A binder for this site on a bacterial MPN domain-containing protein has to deal with mixed chemistry. An exposed helix presents aromatic and aliphatic side chains among charged ones, with strands and loops alongside. Covering nonpolar surface is generally favorable, but any charge that loses its water along the way needs a new partner.

The target sequence is: MEIYKCVYQRIIEHARREMPLEACGYLGGKGETAVEAYYLTNLDKSGEHFSFDPKEQFDAVLTMRKKQQQAIAVYHSHPETPARPSQEDIRLAFDPGMIYVIVSLAAVDPEVRAFRIVKKEVSEEPLIVIDRSDKESENREM

The starting design, a minibinder of 87 residues, is: MEEEVRELFEKAKELFPEELHGDLDELKDAVLEVERGDPEGAERFAEIVEGLLSGLEKNPDFSDREIKLIAQFLRDYLAFIERRKAQ

Predicted complex (target, then binder):
């Protein structure tokens, strides 16, 4: 998947802001390019697991539909553990088409990795940080 | 709590097609039954969720990914209500 640099930075900032609790939310976009972060409240109020606020979840899905985006990824943070899915993350993953992005703050520098979880098997998804399309940044002809 | 449940299901109607709004109202009522301690509420919730997801699967505007996201959300919501009640 691809992710805009500003969105990549925003989920790291969200993770730092929520410490020592897990941050969570959606990455919305088109195709496999994440263009917007949707911050959600971690109702578990925990540094080791998360659950979404259901009202915020519906609002995010509705907003993505209005913007012609899809939920490309669910993201959450690990305040003290590496950017790898836990056994609980694996058990709760029901959608093979969803990408799971994990922001780890365990080390001095943040570690951000993406995964697919299919029938409880984890594979790493390449995460490519990009700027805006060169065409979009240069195309202001009018 | 009861007002929060009502607000949630009104918000859900913005996402769900109109032909499923009756099912959402029944789902809301099942959640309120669980909150009030009625042992049949959780079983009714599960049955209504199955009907809702089946209705969404027939709608061409909903992708398989969206339906799975909604299904996971609804299951998590019942668990959340049950945890709050136990506290």
């Amino acid at each position: 998947m691809e992710i805009y640099k500003c969105v990549y930075q925003r989920i790291i900032e969200h993770a730092r802001r929520e410490m020592p609790l897990e941050a969570c939310g959606y990455l919305g976009g088109k195709g496999e390019t994440a263009v917007e972060a949707y911050y959600l409240t971690n109702l578990d109020k925990s540094g080791e697991h998360f659950s979404f606020d259901p009202k915020e979840q519906f609002d995010a899905v509705l907003t993505m539909r209005k913007k012609q985006q899809q939920a490309i990824a669910v993201y959450h943070s690990h305040p003290e553990t590496p950017a790898r899915p836990s056994q609980e993350d694996i058990r709760l993953a029901f959608d093979p088409g969803m990408i799971y992005v994990i922001v780890s703050l365990a080390a001095v520098d943040p570690e951000v990795r993406a995964f697919r979880i299919v029938k409880k098997e984890v594979s790493e998804e390449p995460l490519i940080v990009i700027d805006r399309s060169d065409k979009e940044s240069e195309n202001r002809e009018m | 709590m009861e007002e929060e449940v009502r607000e949630l299901f009104e918000k859900a109607k913005e996402l769900f097609p109109e032909e499923l709004h009756g099912d959402l109202d029944e789902l809301k009522d099942a959640v309120l039954e669980v909150e009030r301690g009625d042992p049949e509420g959780a079983e009714r919730f599960a049955e209504i969720v199955e009907g809702l997801l089946s209705g969404l699967e027939k709608n061409p505007d909903f992708s398989d990914r969206e339906i799975k996201l909604i299904a996971q959300f609804l299951r998590d919501y019942l668990a959340f209500i049950e945890r709050r009640k136990a506290q």

Every structure and binding outcome here is a prediction drawn from a modeled interface, and none is measured.

At the start, the binder's first helix lays L8, A12 and L15 against target F58. Its fourth helix brings L69, F73 and Y77 to the surface running from target Y26 and V61 to P54. Salt bridges join binder K11 to target D59 and binder E66 to target R65. Each step alters the parent, meaning the best design so far.

Does R83L help or harm binding? It is predicted to harm it. Binder R83, near the end of the fourth helix, only grazes target S51, yet with leucine the binder has no reliable placement on the target. So faint a contact does not explain the loss, and the parent keeps its arginine.

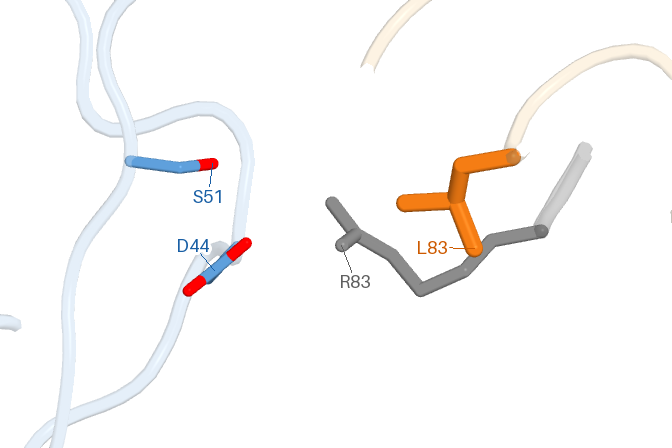
R83L is shown near target D44 and S51, with the old side chain gray, the new one orange and target residues blue. These views use one predicted model apiece and draw its polar contacts as dashes; only those that persist from model to model count as bonds in the text.

Would a variant with F73H and R75A outcompete the parent? No, it is expected to lose. In the fourth helix, F73 rests against target P54, Q57 and F58, while R75 brushes target F94. The variant's binding position is uncertain. A polar histidine may suit that largely nonpolar patch poorly, but the effects of the two changes cannot be separated.

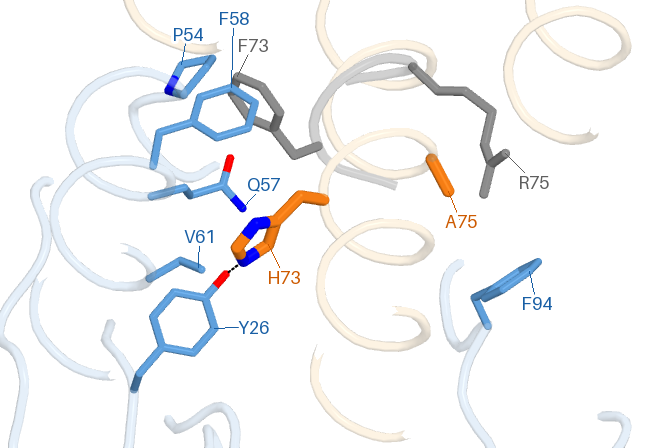
F73H and R75A are shown with target Y26, P54, Q57, F58, V61 and F94.

Does R65A leave binding unchanged? No, predicted binding goes down. The binder's R65, early in the fourth helix, lightly touches target Q70, A71, I72 and G97, and the alanine variant finds no convincing fit. The long arginine may help locate this end of the helix against a surface that a methyl group cannot reach.

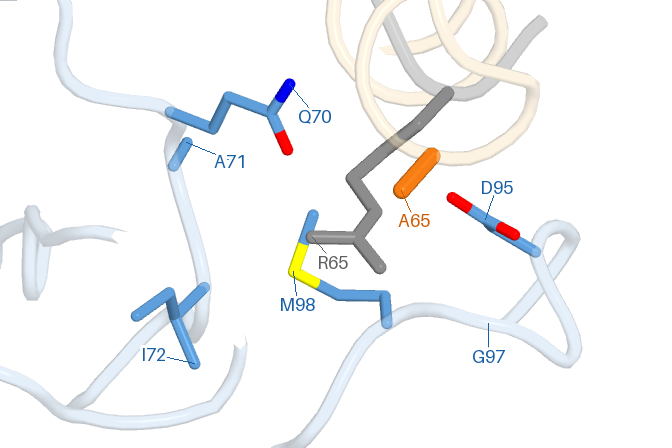
Binder R65A is shown near target Q70, A71, I72 and G97.

What should A12R do to the strength of binding? Probably weaken it, according to the prediction. Binder A12 sits in the first helix against target F58, and with arginine the complex becomes poorly defined. A likely reason is that a large, charged side chain fits badly where a methyl group meets the ring.

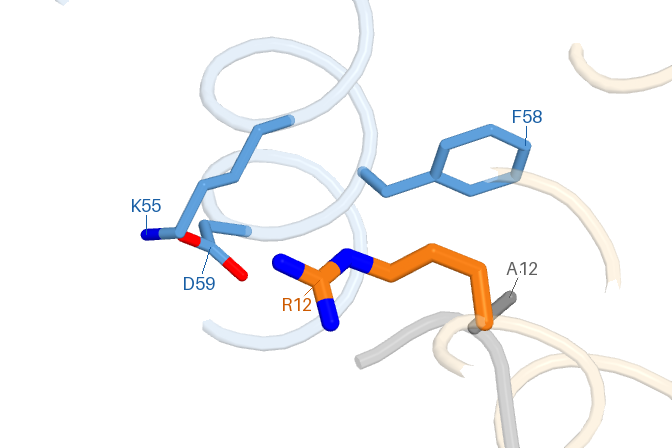
A12R is shown beside target K55, F58 and D59.

If you try E66Q with Q72L, what outcome would you anticipate? A predicted decline. In the parent's fourth helix, E66 pairs with target R65 and Q72 lies against target F94. The variant gives no dependable arrangement to inspect. Glutamine keeps glutamate's size but lacks its charge, so the salt bridge is a reasonable suspect, although Q72L could contribute.

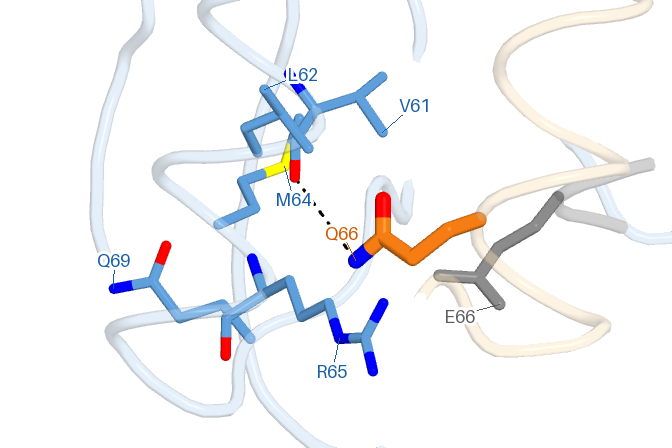
E66Q is shown with target V61, L62, M64, R65 and Q69.

Does E66A alone help or harm? It harms predicted binding, and the binder's placement is again unclear. Alanine removes the carboxylate that pairs with target R65. With no second change involved, this step points more directly to the value of the glutamate, plausibly through its charge.

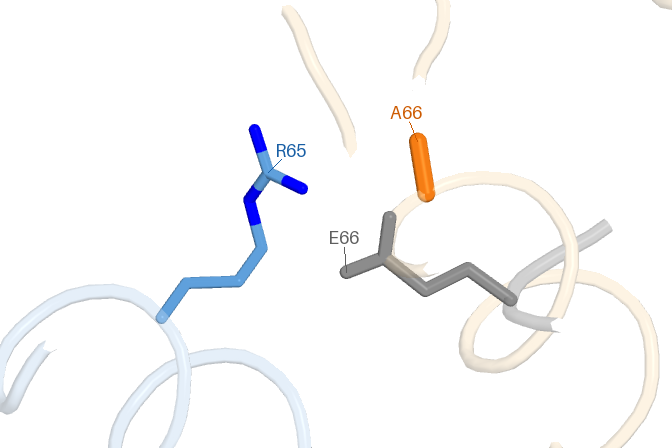
E66A is shown near target R65, with the variant laid onto the parent's pose.

Would A12K together with R65A outcompete the parent? No, the prediction has it losing. Binder A12 meets target F58, and binder R65 skims target Q70 through I72 and G97; what their replacements touch cannot be said with confidence. R65A is already unfavorable alone, so the share due to lysine is unknown, though it may crowd the ring as arginine might.

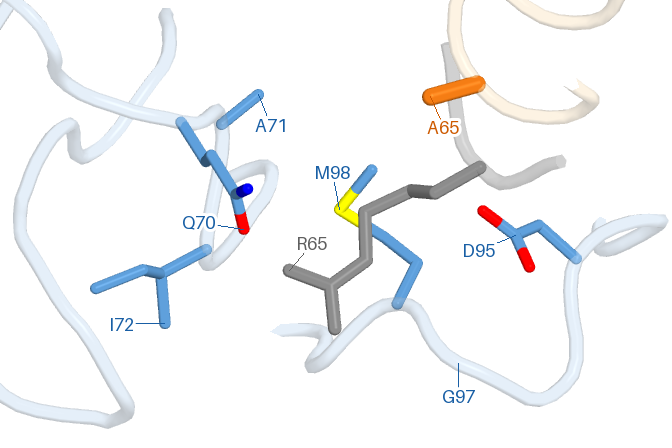
Binder R65A is shown near target Q70, I72 and G97, with the variant laid onto the parent's pose.

Does F62L leave binding as it is? No, computed binding falls. Binder F62, in the loop before the fourth helix, leans against target R65, and the leucine variant has no well-defined docking. An aromatic ring offers arginine a flat, electron-rich face, which may be what leucine fails to supply despite being hydrophobic too.

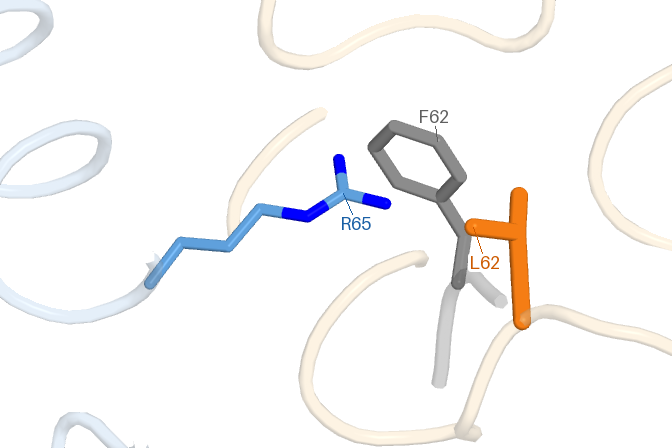
F62L is shown beside target R65.

What would you expect Y77H to do to binding? The prediction is that it weakens it. Binder Y77, in the fourth helix, covers target P54, whereas histidine leaves the binding geometry unresolved. Proline rings often stack well on aromatic side chains, and the smaller, more polar imidazole may make a poorer cover. The starting design remains the parent.

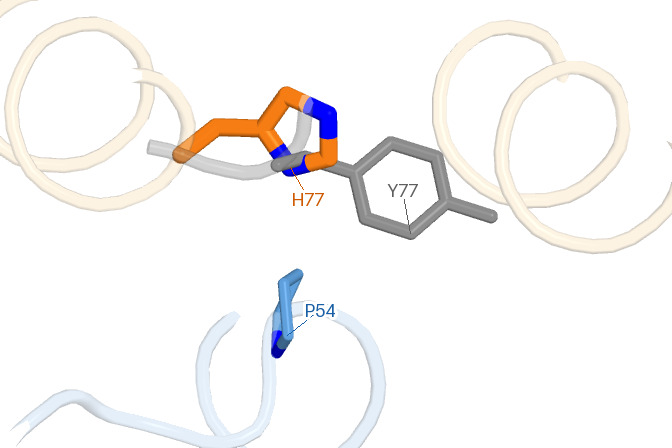
Y77H is shown beside target P54.

If you try K11I with F80Y, what would you anticipate? A large predicted improvement. In the first helix, K11 gives up its salt bridge to target D59, and I11 settles against target K55, F58 and D59. In the fourth, F80 only grazes target L43, while Y80 lies against both L43 and P54.

An exposed salt bridge often gains little because water already satisfies both charges, so trading one for packing may pay off. The tyrosine's fuller contact could matter as well, and neither change is tested alone. Both pass into the new parent.

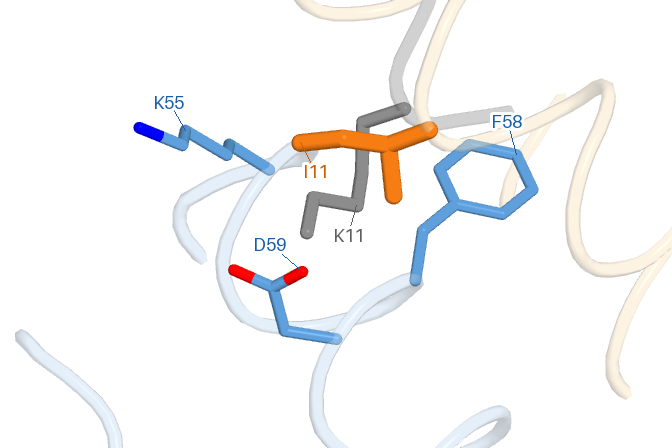
K11I is shown with target K55, F58 and D59.

Does L69E help or harm binding? It is predicted to harm it severely. Binder L69, in the fourth helix, nestles against target Y26 and V61, and the glutamate variant cannot be placed reliably. Pressing a carboxylate onto these side chains probably costs it water with little in return. Leucine stays.

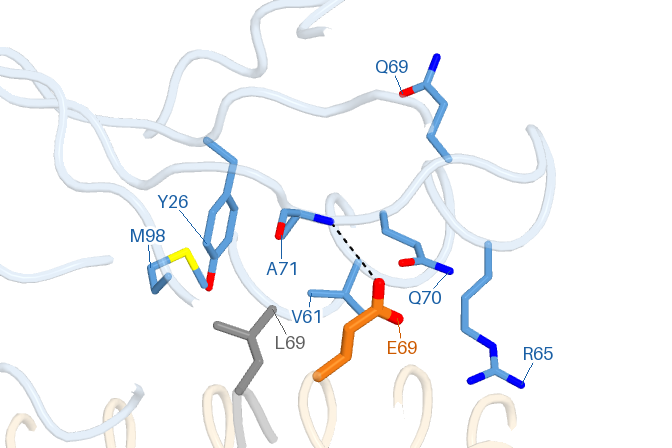
Binder L69E is shown among target residues including Y26, V61 and R65.

Would a variant with L15R and R65K outcompete the parent? No, it is expected to lose by a wide margin. Binder L15, in the first helix, covers target F58 and V61, and in this parent binder R65 donates a hydrogen bond to the backbone of target G97. No trustworthy complex emerges for the variant. Arginine may bring unwelcome charge to the nonpolar patch, and the shorter lysine may miss the backbone; either or both could account for the loss.

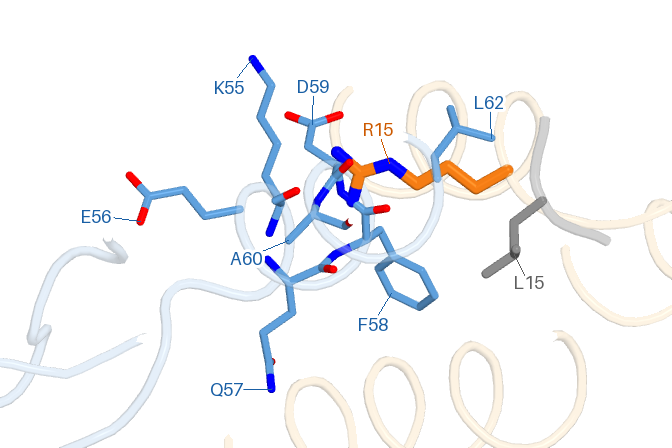
L15R is shown near target F58, D59 and L62, with the variant laid onto the parent's pose.

Does F73I leave binding unchanged? No, predicted binding rises greatly. The parent's F73 contacts target Y26, Q57, F58 and V61, while I73 keeps just Q57 and F58, so the contacts alone do not explain the gain. Perhaps a compact nonpolar side chain lets the helices seat more comfortably. That would also fit the earlier loss with histidine, which is smaller than phenylalanine but polar, although that variant carries R75A too. I73 joins the parent.

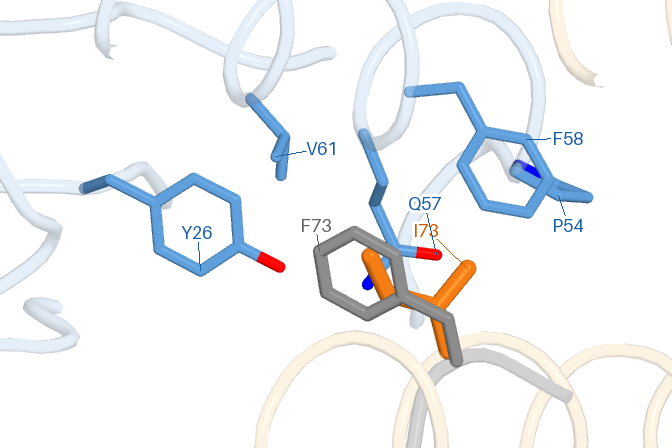
F73I is shown with target Y26, P54, Q57, F58 and V61.

What should R83K do to binding, if anything? Probably nothing, as the two are predicted to be about level. Binder R83 now forms a salt bridge with target D44, which lysine only just reaches. That particular bridge therefore seems dispensable. Given the loss with leucine in an earlier parent, a charged or polar side chain may still be preferred here. The parent retains R83.

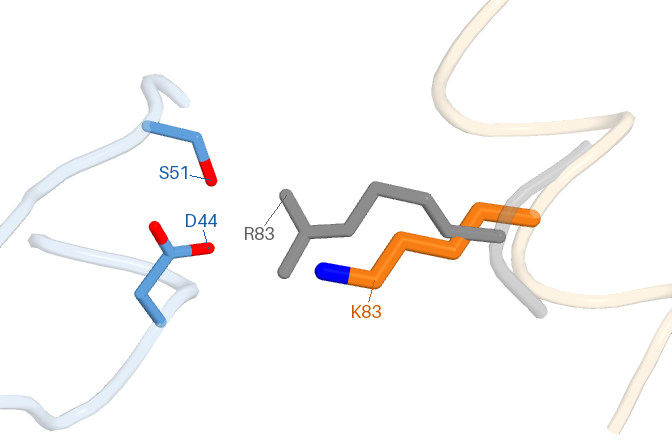
R83K is shown near target D44 and S51.

If you try L74I, what outcome would you anticipate? Essentially no change in predicted binding. Binder L74, in the fourth helix, rests on target F58. Isoleucine touches that ring only lightly, and binder Y80 also loses its packing against target L43. These contacts appear to tolerate some loosening, but the change is not carried forward.

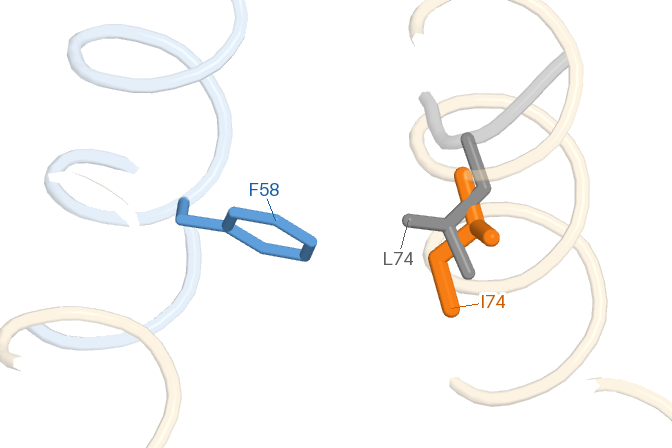
L74I is shown beside target F58.

Does E35V help or harm? It helps predicted binding. Position 35 lies in the binder's second helix, where neither glutamate nor valine makes a lasting contact with the target. Elsewhere, binder R65 gains packing against target I72, and binder E66 against target Q70. The effect may be indirect, through a small adjustment of the helical bundle, but the contacts do not show how. V35 enters the parent.

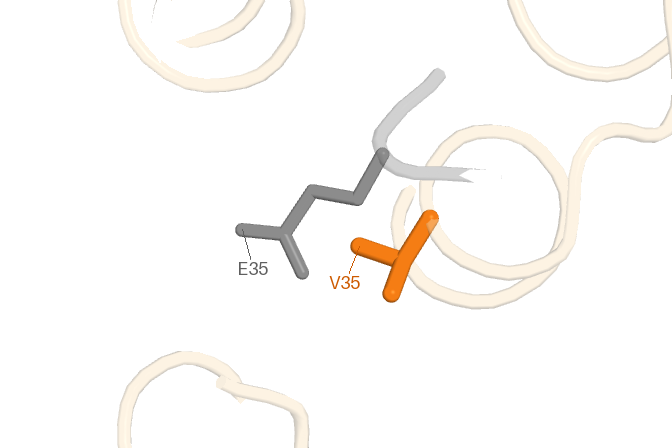
E35V is shown with no target residue close enough to draw.

Would the D61P variant outcompete the parent? No, it is predicted to lose badly. Binder D61, in the loop before the fourth helix, makes a backbone hydrogen bond to target R65. Proline keeps that bond, but the binder shifts on the target. Binder E7 loses its salt bridge to target K55, and binder L8 leaves target P54 and K55. Binder I48, L52 and N59 now meet target P54, F58 and L62, respectively.

Proline restricts the backbone and may reshape the loop, producing new contacts that do not make up for those lost from the first helix. The parent keeps D61.

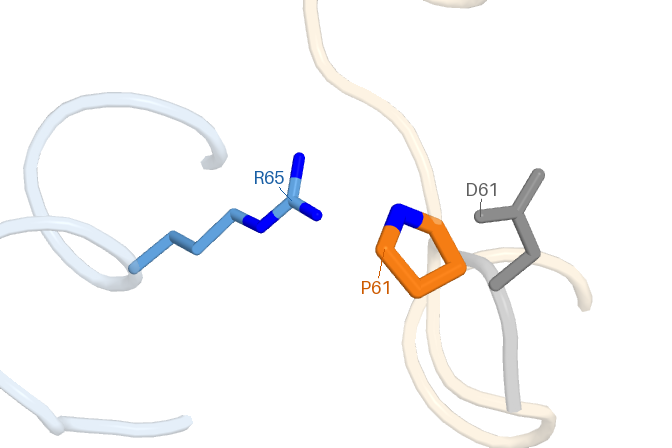
D61P is shown beside target R65, with the old binder laid onto the new pose.

Does E66A leave binding unchanged in the current parent? No, predicted binding drops sharply. Binder E66 now lies against target R65 and Q70 as well as forming the salt bridge to that arginine, and with alanine the binder has no dependable position. As in the starting design, the glutamate appears to be an anchor, and the gains elsewhere do not replace it.

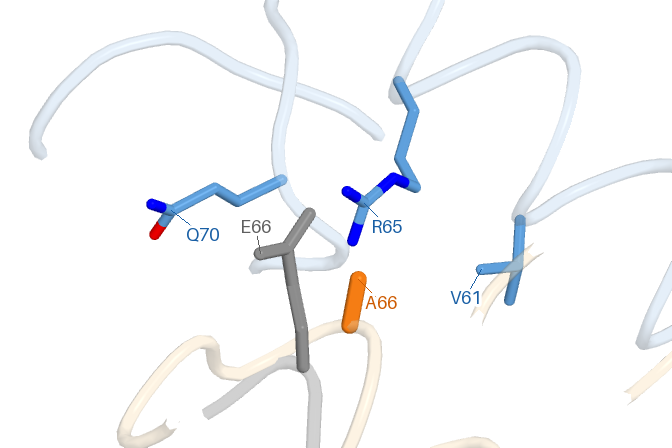
E66A is shown with target V61, R65 and Q70.

The best design overall carries K11I, E35V, F73I and F80Y. It is predicted to bind far better than the start, and its interface is modeled with confidence.

Its sequence is: MEEEVRELFEIAKELFPEELHGDLDELKDAVLEVVRGDPEGAERFAEIVEGLLSGLEKNPDFSDREIKLIAQILRDYLAYIERRKAQ

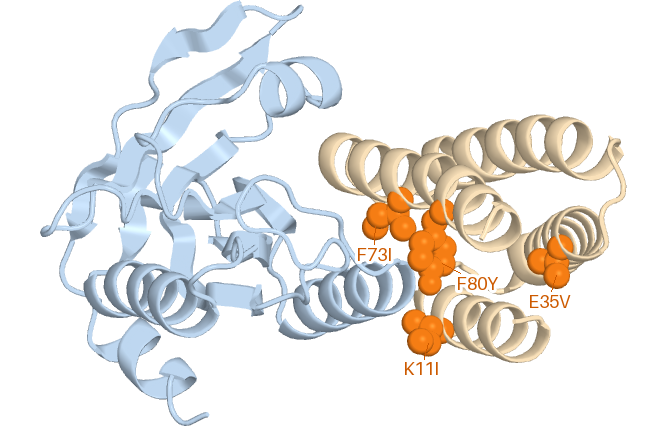
The final complex is shown with the target pale blue, the binder pale orange and the side chains that differ from the start as orange spheres.

For this target, the predictions favor a nonpolar face over P54, F58, V61 and Y26. Binder L8, I11 and L15 supply it from the first helix, and L69, I73 and L74 from the fourth, with isoleucine much preferred to phenylalanine at 73. Binder Y77 and Y80 add aromatic cover over target P54 and L43, though I11 and Y80 are supported only as a pair. Away from the interface, valine is preferred to glutamate at binder position 35.

Around that face, the predictions favor specific partners. Target R65 is best met by a glutamate at binder position 66 and an aromatic ring at 62, while the binder's own R65 reaches target I72 and the backbone of G97. The final model also pairs binder E7 with target K55 and binder K68 with target D95, although no step changes those residues. The predictions argue against charge at binder positions 12 and 69, and possibly 15, as well as alanine at 65 or 66, histidine at 77, leucine at 62 or 83, and proline at 61.